Designing a minibinder for a DUF721 domain-containing protein

The target is a DUF721 domain-containing protein from the Parcubacteria group.

Target sequence: MFQSLKHLLPATLSKYKIASATEATLICNAVNQKIEEILKNQATNTKAVYLKDGQIAIQSDSAMLIAELQTYRDAILEDLRRDFPKTQIKSIRFLIA

Starting binder sequence: GPSRATLRKFERLTLEDAEELFRERLAFARKAGDRELAEQFTREYEKNVRELKEVYRERIAAV

Backbone model:
């Protein structure tokens, strides 16, 4: 009885929105790691805030950091598509807020 | 580093993202009937555009 319930939980997560929400979190964390690699100790208040409809939003309060990250946009997208090949990642949106 | 032409392309793309966010924020403020918030969002957008243009002007000059 209890053995069958243990096997259902992982399959349920992978089939439903929970798995999709988990994947979006993983992708945003990967983007944040790339931001740290590019900006190093300058990455204050700069992070990926969501993935929606294949669009990743990166937010910062610094126009200078946004302009710098734009230089790496295509490299970031290439890396993410390689690392997450089953997720359609279309673009990056840079937000000053 | 990127060429002047490439930096102008990045500037255009970055300014387009800023305008899109502004249009979304302005639409929200108008739907809420909040004129003061709409004016605040407009001032913030204008400041962000000025800052972006200055950053790119300096980078283009440095090429």
């Amino acid at each position: 009885m209890f053995q069958s319930l243990k096997h259902l939980l992982p399959a349920t997560l992978s089939k439903y929105k929970i798995a999709s929400a988990t994947e979006a979190t993983l992708i945003c964390n990967a983007v944040n790691q790339k931001i740290e690699e590019i900006l190093k100790n300058q990455a204050t208040n700069t992070k990926a805030v969501y993935l929606k409809d294949g669009q990743i939003a990166i937010q910062s309060d610094s126009a200078m950091l946004i302009a710098e990250l734009q230089t790496y946009r295509d490299a970031i997208l290439e890396d993410l598509r390689r690392d997450f090949p089953k997720t359609q990642i279309k673009s990056i949106r840079f937000l000053i807020a | 580093g990127p060429s002047r032409a490439t930096l102008r392309k990045f500037e255009r793309l970055t300014l387009e993202d800023a305008e899109e966010l502004f249009r979304e924020r302005l639409a929200f403020a108008r739907k809420a009937g909040d004129r003061e918030l709409a004016e605040q969002f407009t001032r913030e957008y204008e400041k962000n555009v000025r800052e972006l243009k200055e950053v790119y002007r300096e980078r283009i000059a440095a090429v």

All structures and binding outcomes here are computed predictions, and none comes from a laboratory measurement.

The first trial makes R59L in the starting design, our initial reference. Arg59, on the binder's second helix, hydrogen bonds to the backbone of the target's Met64 and rests against Ala67 and Glu68. The variant is predicted to bind more weakly, and the mutation is dropped. The model cannot place it reliably on the target. Leucine has no polar side-chain group, so it may be a poor neighbor for the charged Glu68.

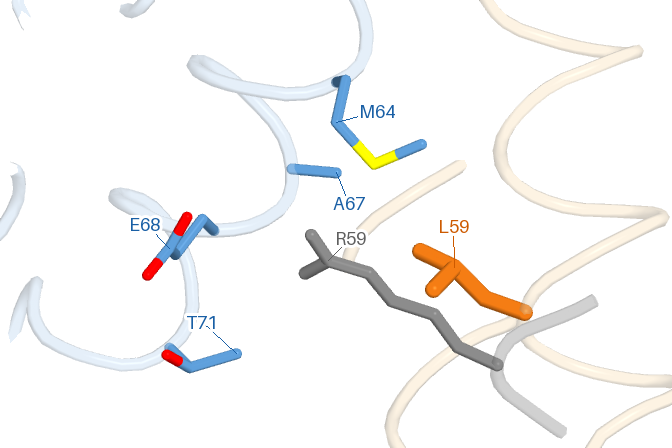
R59L beside target Met64, Ala67, Glu68 and Thr71, with the old side chain gray, the new one orange and target residues blue. Each close-up shows one of several predicted models, with close polar atoms joined by dashes; the description keeps to bonds found in a majority of the models.

R25M changes an arginine on the first helix that only grazes the target's final residue, Ala97. Predicted binding is greatly reduced, and arginine stays. No dependable bound arrangement emerges. So faint a contact does not explain the loss, though the arginine might help hold the binder's own shape.

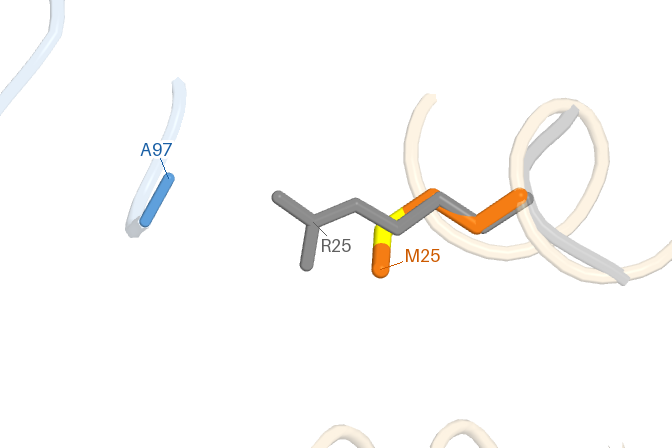
R25M near target Ala97, with the variant laid onto the earlier design's pose.

Next comes F10N. Phe10, early in the first helix, lies against the target's Gln70 and Thr71. This variant is predicted to bind much more tightly and becomes the reference. Asn10 touches Gln70 alone, and the binder's Arg59 gives up its original contacts with Met64, Ala67 and Glu68, pairing with Glu68 through a salt bridge instead. A small amide may suit this polar patch better than a bulky ring, and the change at distant Arg59 suggests that the binder settles a little differently.

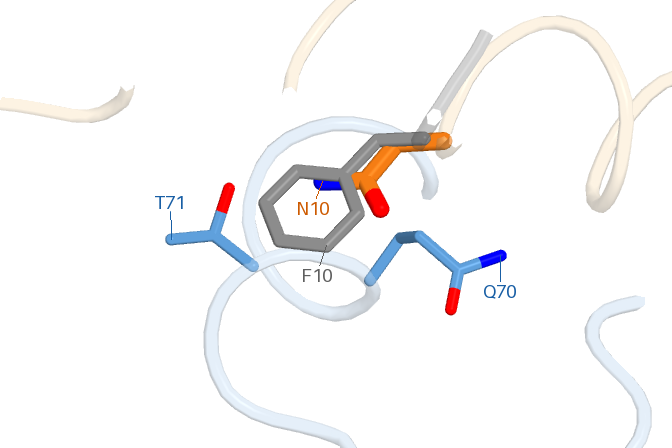
F10N with target Gln70 and Thr71.

I60L swaps one hydrophobic side chain for its isomer, at a second-helix position with no lasting target contact. The result is weaker predicted binding, so Ile60 remains. Leu60 does not engage the target either, but the neighboring Arg59 loses its salt bridge to the target's Glu68. The effect is probably indirect, perhaps a shift in how this end of the helix sits.

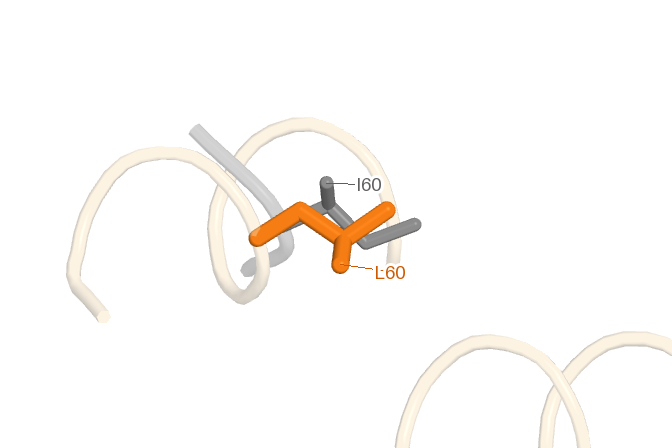
I60L, with no target residue close enough to be drawn.

D17E lengthens an acidic side chain on the first helix. Asp17 leans on Arg93 and hydrogen bonds to the backbone of Phe94, both in a target strand. Predicted binding falls sharply, and the reference is kept. The variant's position on the target is uncertain. Since the charge is the same, reach is the likely issue: hydrogen bonds are sensitive to distance and angle, and an extra methylene could misplace the carboxylate.

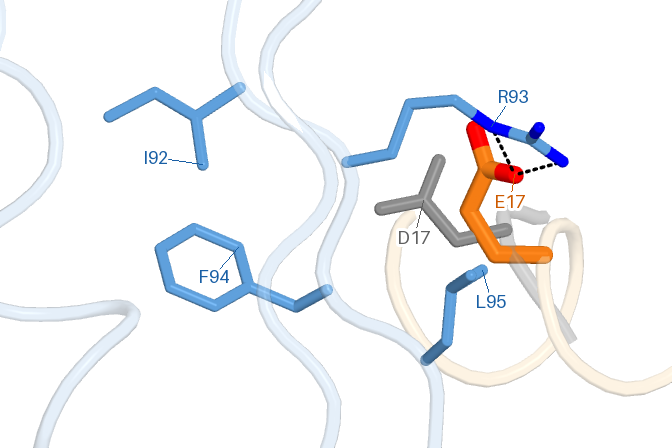
D17E with target Ile92, Arg93, Phe94 and Leu95.

In L52Q, the second helix trades a leucine that nestles against the target's Ala63 and Ile96. The variant is predicted to bind far more weakly and is set aside. It has no well-defined docking position. Both target side chains are nonpolar, so a glutamine between them would probably give up hydrogen bonds to water without finding replacements.

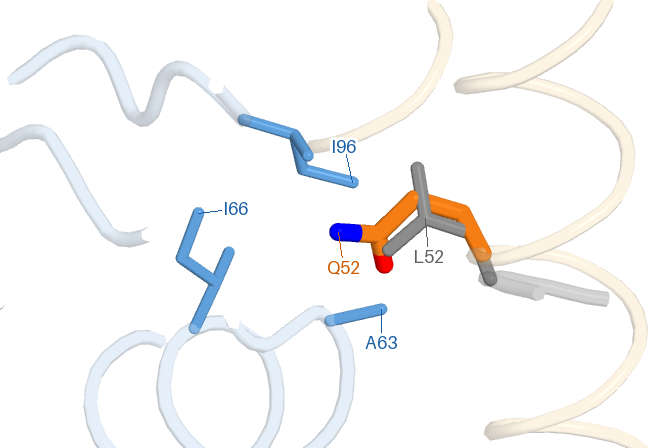
L52Q with target Ala63, Ile66 and Ile96.

D17W returns to the aspartate that meets the target's Arg93 and the Phe94 backbone. Predicted binding is strongly reduced, and Asp17 is retained. Again the model finds no trustworthy placement. Tryptophan is much larger and has no carboxylate. Together with the glutamate result, this suggests a site that needs a short hydrogen-bond acceptor.

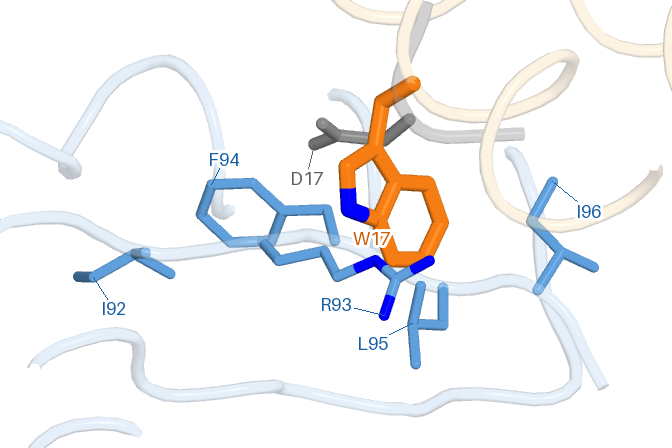
D17W near target Ile92 through Ile96, with the variant laid onto the earlier design's pose.

N10Q adds a methylene to the binder's Asn10, which sits against the target's Gln70. Much weaker binding is predicted, so asparagine stays. The complex cannot be modelled with confidence. Glutamine carries the same amide, so polarity alone seems insufficient here. As asparagine also outperforms phenylalanine, compactness may be what counts.

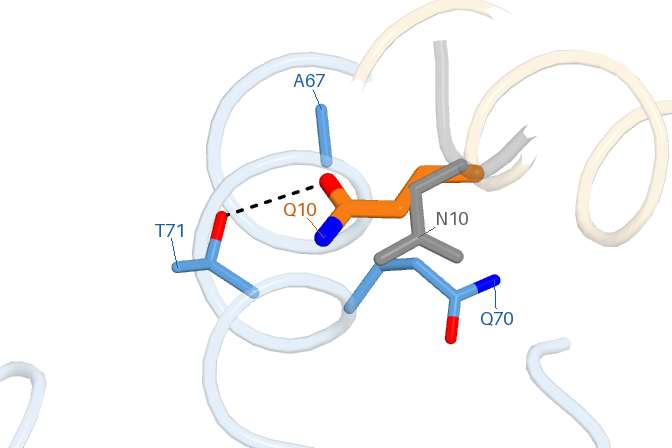
N10Q with target Ala67, Gln70 and Thr71.

E20N alters a first-helix glutamate that lies along the target's Arg93 and forms a salt bridge with it. The variant is predicted to bind much more weakly and is not kept. Its bound arrangement is unresolved. Asparagine is both shorter and neutral, so the loss of the charge pair is a likely cause.

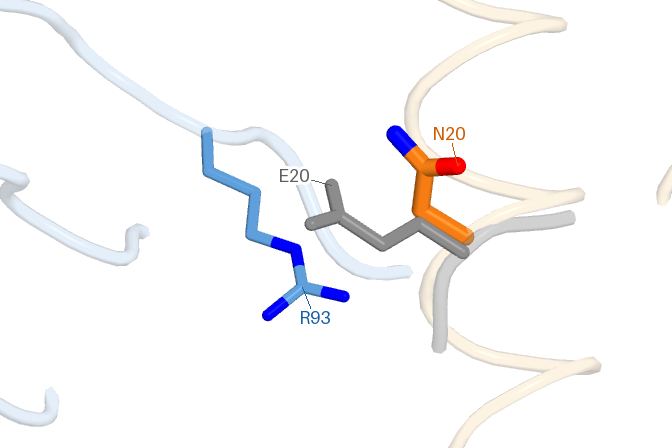
E20N with target Arg93.

E51W puts a large aromatic side chain on the second helix, where Glu51 just brushes the target's Ala63. Predicted binding is reduced, leaving the reference as it is. Trp51 does spread across the target's Asp61, Ser62 and Ala63. Elsewhere, however, the binder's Glu20 no longer lies snugly along Arg93, and its Asn48 loses a hydrogen bond to the Ile96 backbone. The ring may gain its contacts by nudging the binder away from more useful ones.

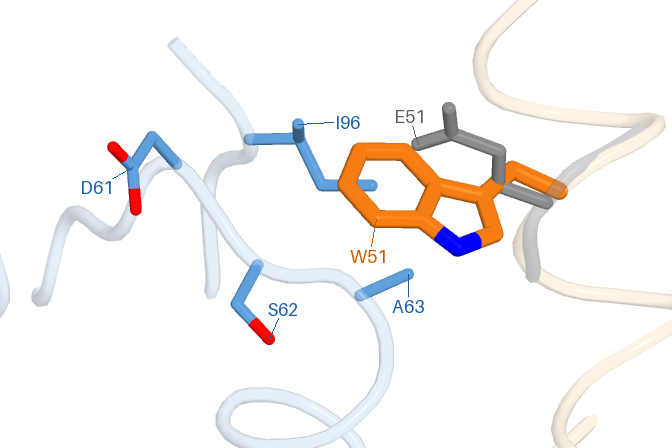
E51W with target Asp61, Ser62, Ala63 and Ile96.

L21N replaces a first-helix leucine that touches Leu95 on the target's strand. The variant is predicted to bind more tightly, and it becomes the reference, now carrying F10N+L21N. Asn21 still touches Leu95, so the contacts do not explain the gain. One possibility is that a small polar side chain is more comfortable this close to the target's charged Arg93.

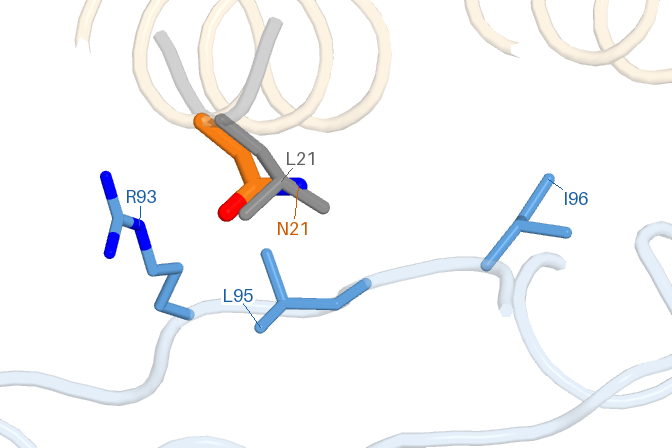
L21N with target Arg93, Leu95 and Ile96.

N21D then gives that position, still against the target's Leu95, a negative charge. Predicted binding is essentially unchanged, and Asn21 is kept. Asp21 holds the Leu95 contact and adds a salt bridge to Arg93. That arginine already pairs with the binder's Glu20 and Glu24, so another acid may add little once the cost of shedding its water is paid.

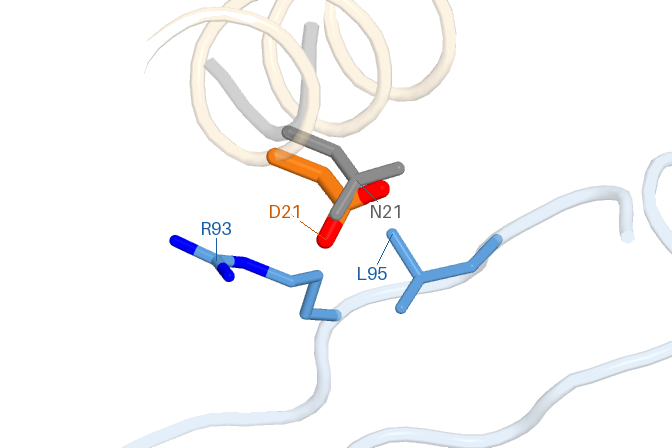
N21D with target Arg93 and Leu95.

R59N revisits the binder's Arg59, which in this reference hydrogen bonds to the backbone of the target's Ala67 and forms a salt bridge with Glu68. The variant is predicted to bind about as well, so the reference stands. Asn59 makes only a glancing contact with Ala67. The arginine's interactions therefore look dispensable in this design. A polar residue may be enough, though the less favorable leucine was tried in a different background.

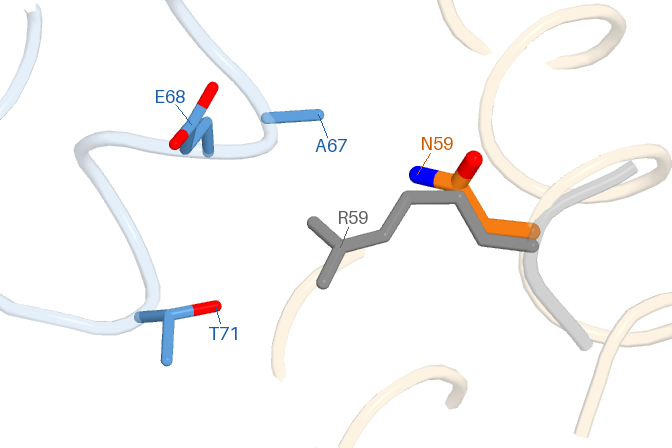
R59N with target Ala67, Glu68 and Thr71.

L13T changes a first-helix leucine that only skims the target's Gln70. A large drop in predicted binding follows, and the mutation is discarded. Thr13 actually makes fuller contact with Gln70, so the contacts offer no explanation. Threonine branches close to the backbone and favors helices less than leucine does, which could unsettle the segment presenting the binder's Asn10, Thr14 and Asp17.

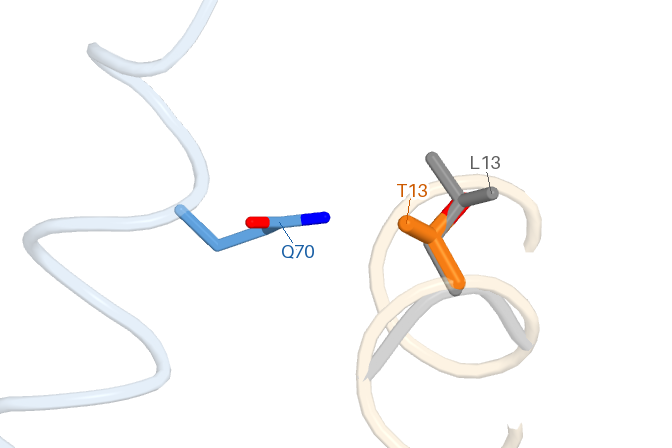
L13T with target Gln70.

E51K reverses the charge of the binder's Glu51, at the fringe of the target's Ala63. There is little change in predicted binding, and glutamate remains. Lys51 touches Ala63 just as lightly. This edge position seems to accept a flexible side chain of either charge more readily than a bulky, rigid tryptophan.

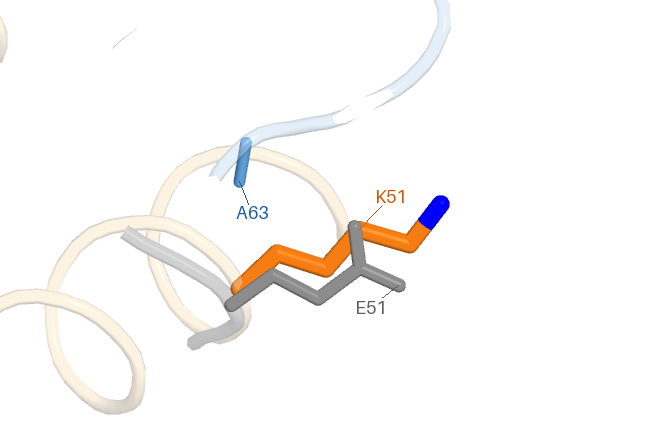
E51K with target Ala63.

N10Q is now tried in the reference that includes L21N, where Asn10 still rests on the target's Gln70. Predicted binding is again greatly reduced, and Asn10 stays. This time the variant can be placed, and Gln10 touches Gln70 too. The contacts do not account for the difference, but the same result in both backgrounds supports a preference for the shorter amide.

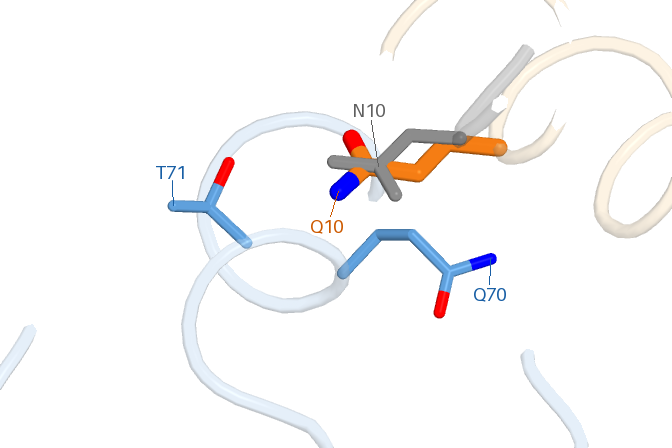
N10Q with target Gln70 and Thr71.

E20K puts a positive charge in place of the binder's Glu20, a salt-bridge partner of the target's Arg93. The variant is predicted to bind far more weakly, so glutamate is retained. Lys20 hardly reaches Arg93, and the salt bridge is gone. Like charges repel, but neutral asparagine also fares badly, so the missing acid is the simplest explanation for both.

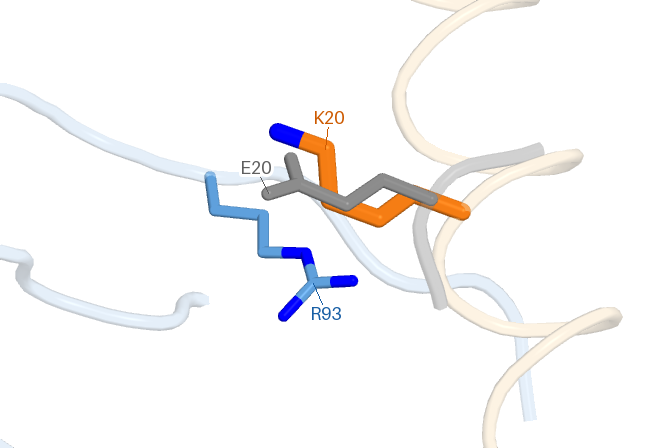
E20K with target Arg93.

T14N changes a first-helix threonine that hydrogen bonds to the target's Gln70. Predicted binding is improved, and the mutation joins F10N+L21N in the reference. Asn14 keeps a hydrogen bond to Gln70 and also fits closely against it. The binder's Glu20 loses its close fit along Arg93 but keeps the salt bridge. The amide probably meets Gln70 more fully than the shorter threonine can.

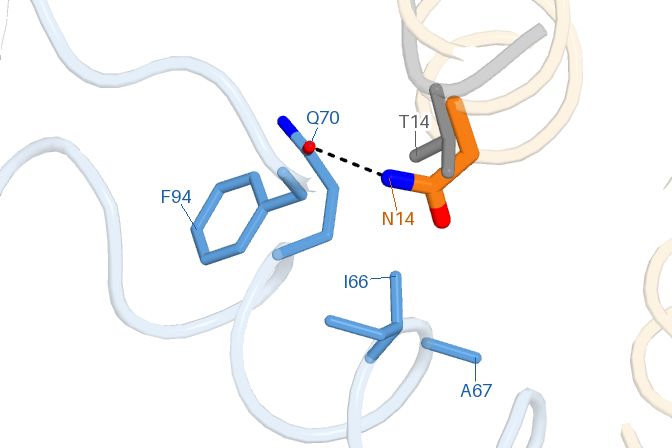
T14N with target Ile66, Ala67, Gln70 and Phe94.

N14R replaces that asparagine, hydrogen bonded and snug against the target's Gln70, with a long, charged side chain. Predicted binding is much weaker, and Asn14 remains. The model settles on no reliable complex. Arginine can donate hydrogen bonds, but it is probably too large for a site that accommodates threonine and asparagine.

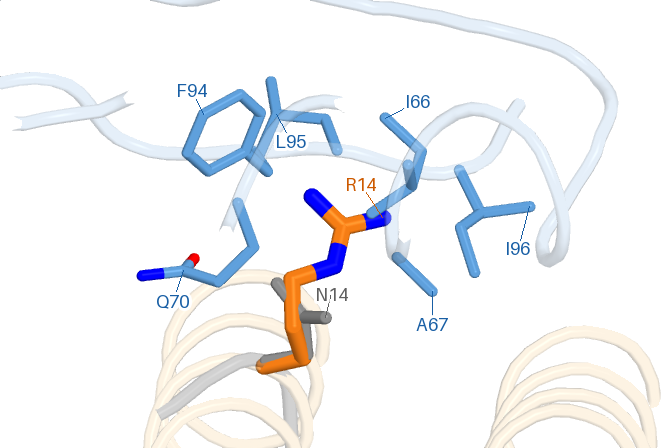
N14R near target Ile66, Ala67, Gln70 and Phe94 through Ile96, with the variant laid onto the earlier design's pose.

The best design overall carries F10N+T14N+L21N. It is predicted to bind much more tightly than the starting design, and its interface is modelled with confidence.

Final binder sequence: GPSRATLRKNERLNLEDAEENFRERLAFARKAGDRELAEQFTREYEKNVRELKEVYRERIAAV

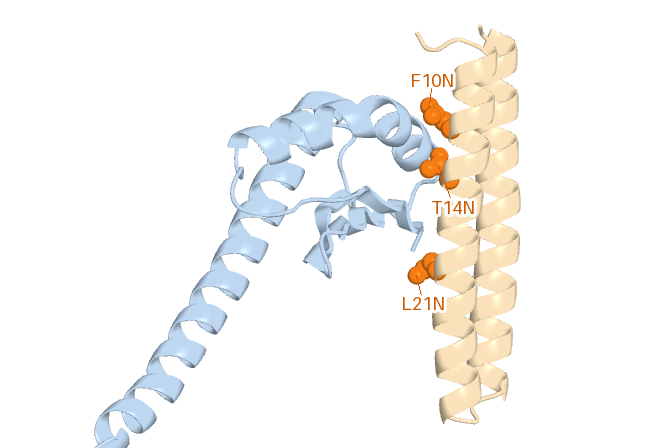
The whole final complex, with the target pale blue, the binder pale orange and the side chains that differ from the start as orange spheres.

Against this target, the predictions favor a first helix with compact polar side chains. Asparagines at binder positions 10 and 14 meet the target's Gln70, and Asp17 reaches the Phe94 backbone. Position 21 takes asparagine or aspartate against Leu95. Position 20 needs an acid to pair with Arg93, which also forms a salt bridge with the binder's Glu24, a residue not varied here.

On the second helix, the predictions favor hydrophobic Leu52 against the target's Ala63 and Ile96. The untested Val55 and Tyr56 cover Ala63, Met64 and Ala67, while Asn48, also untested, hydrogen bonds to the Ile96 backbone. The edges are more forgiving, with glutamate or lysine accepted at binder position 51 and arginine or asparagine at 59.

The predictions argue against longer side chains at binder positions 10, 14 and 17, removing the acid at 20, a polar residue at 52, tryptophan at 51 and leucine at 59. They also favor keeping Leu13, Arg25 and Ile60, although these make little or no contact with the target. Added contacts alone do not ensure tighter predicted binding, and each improvement here comes from an asparagine placed where the binder already touches the target.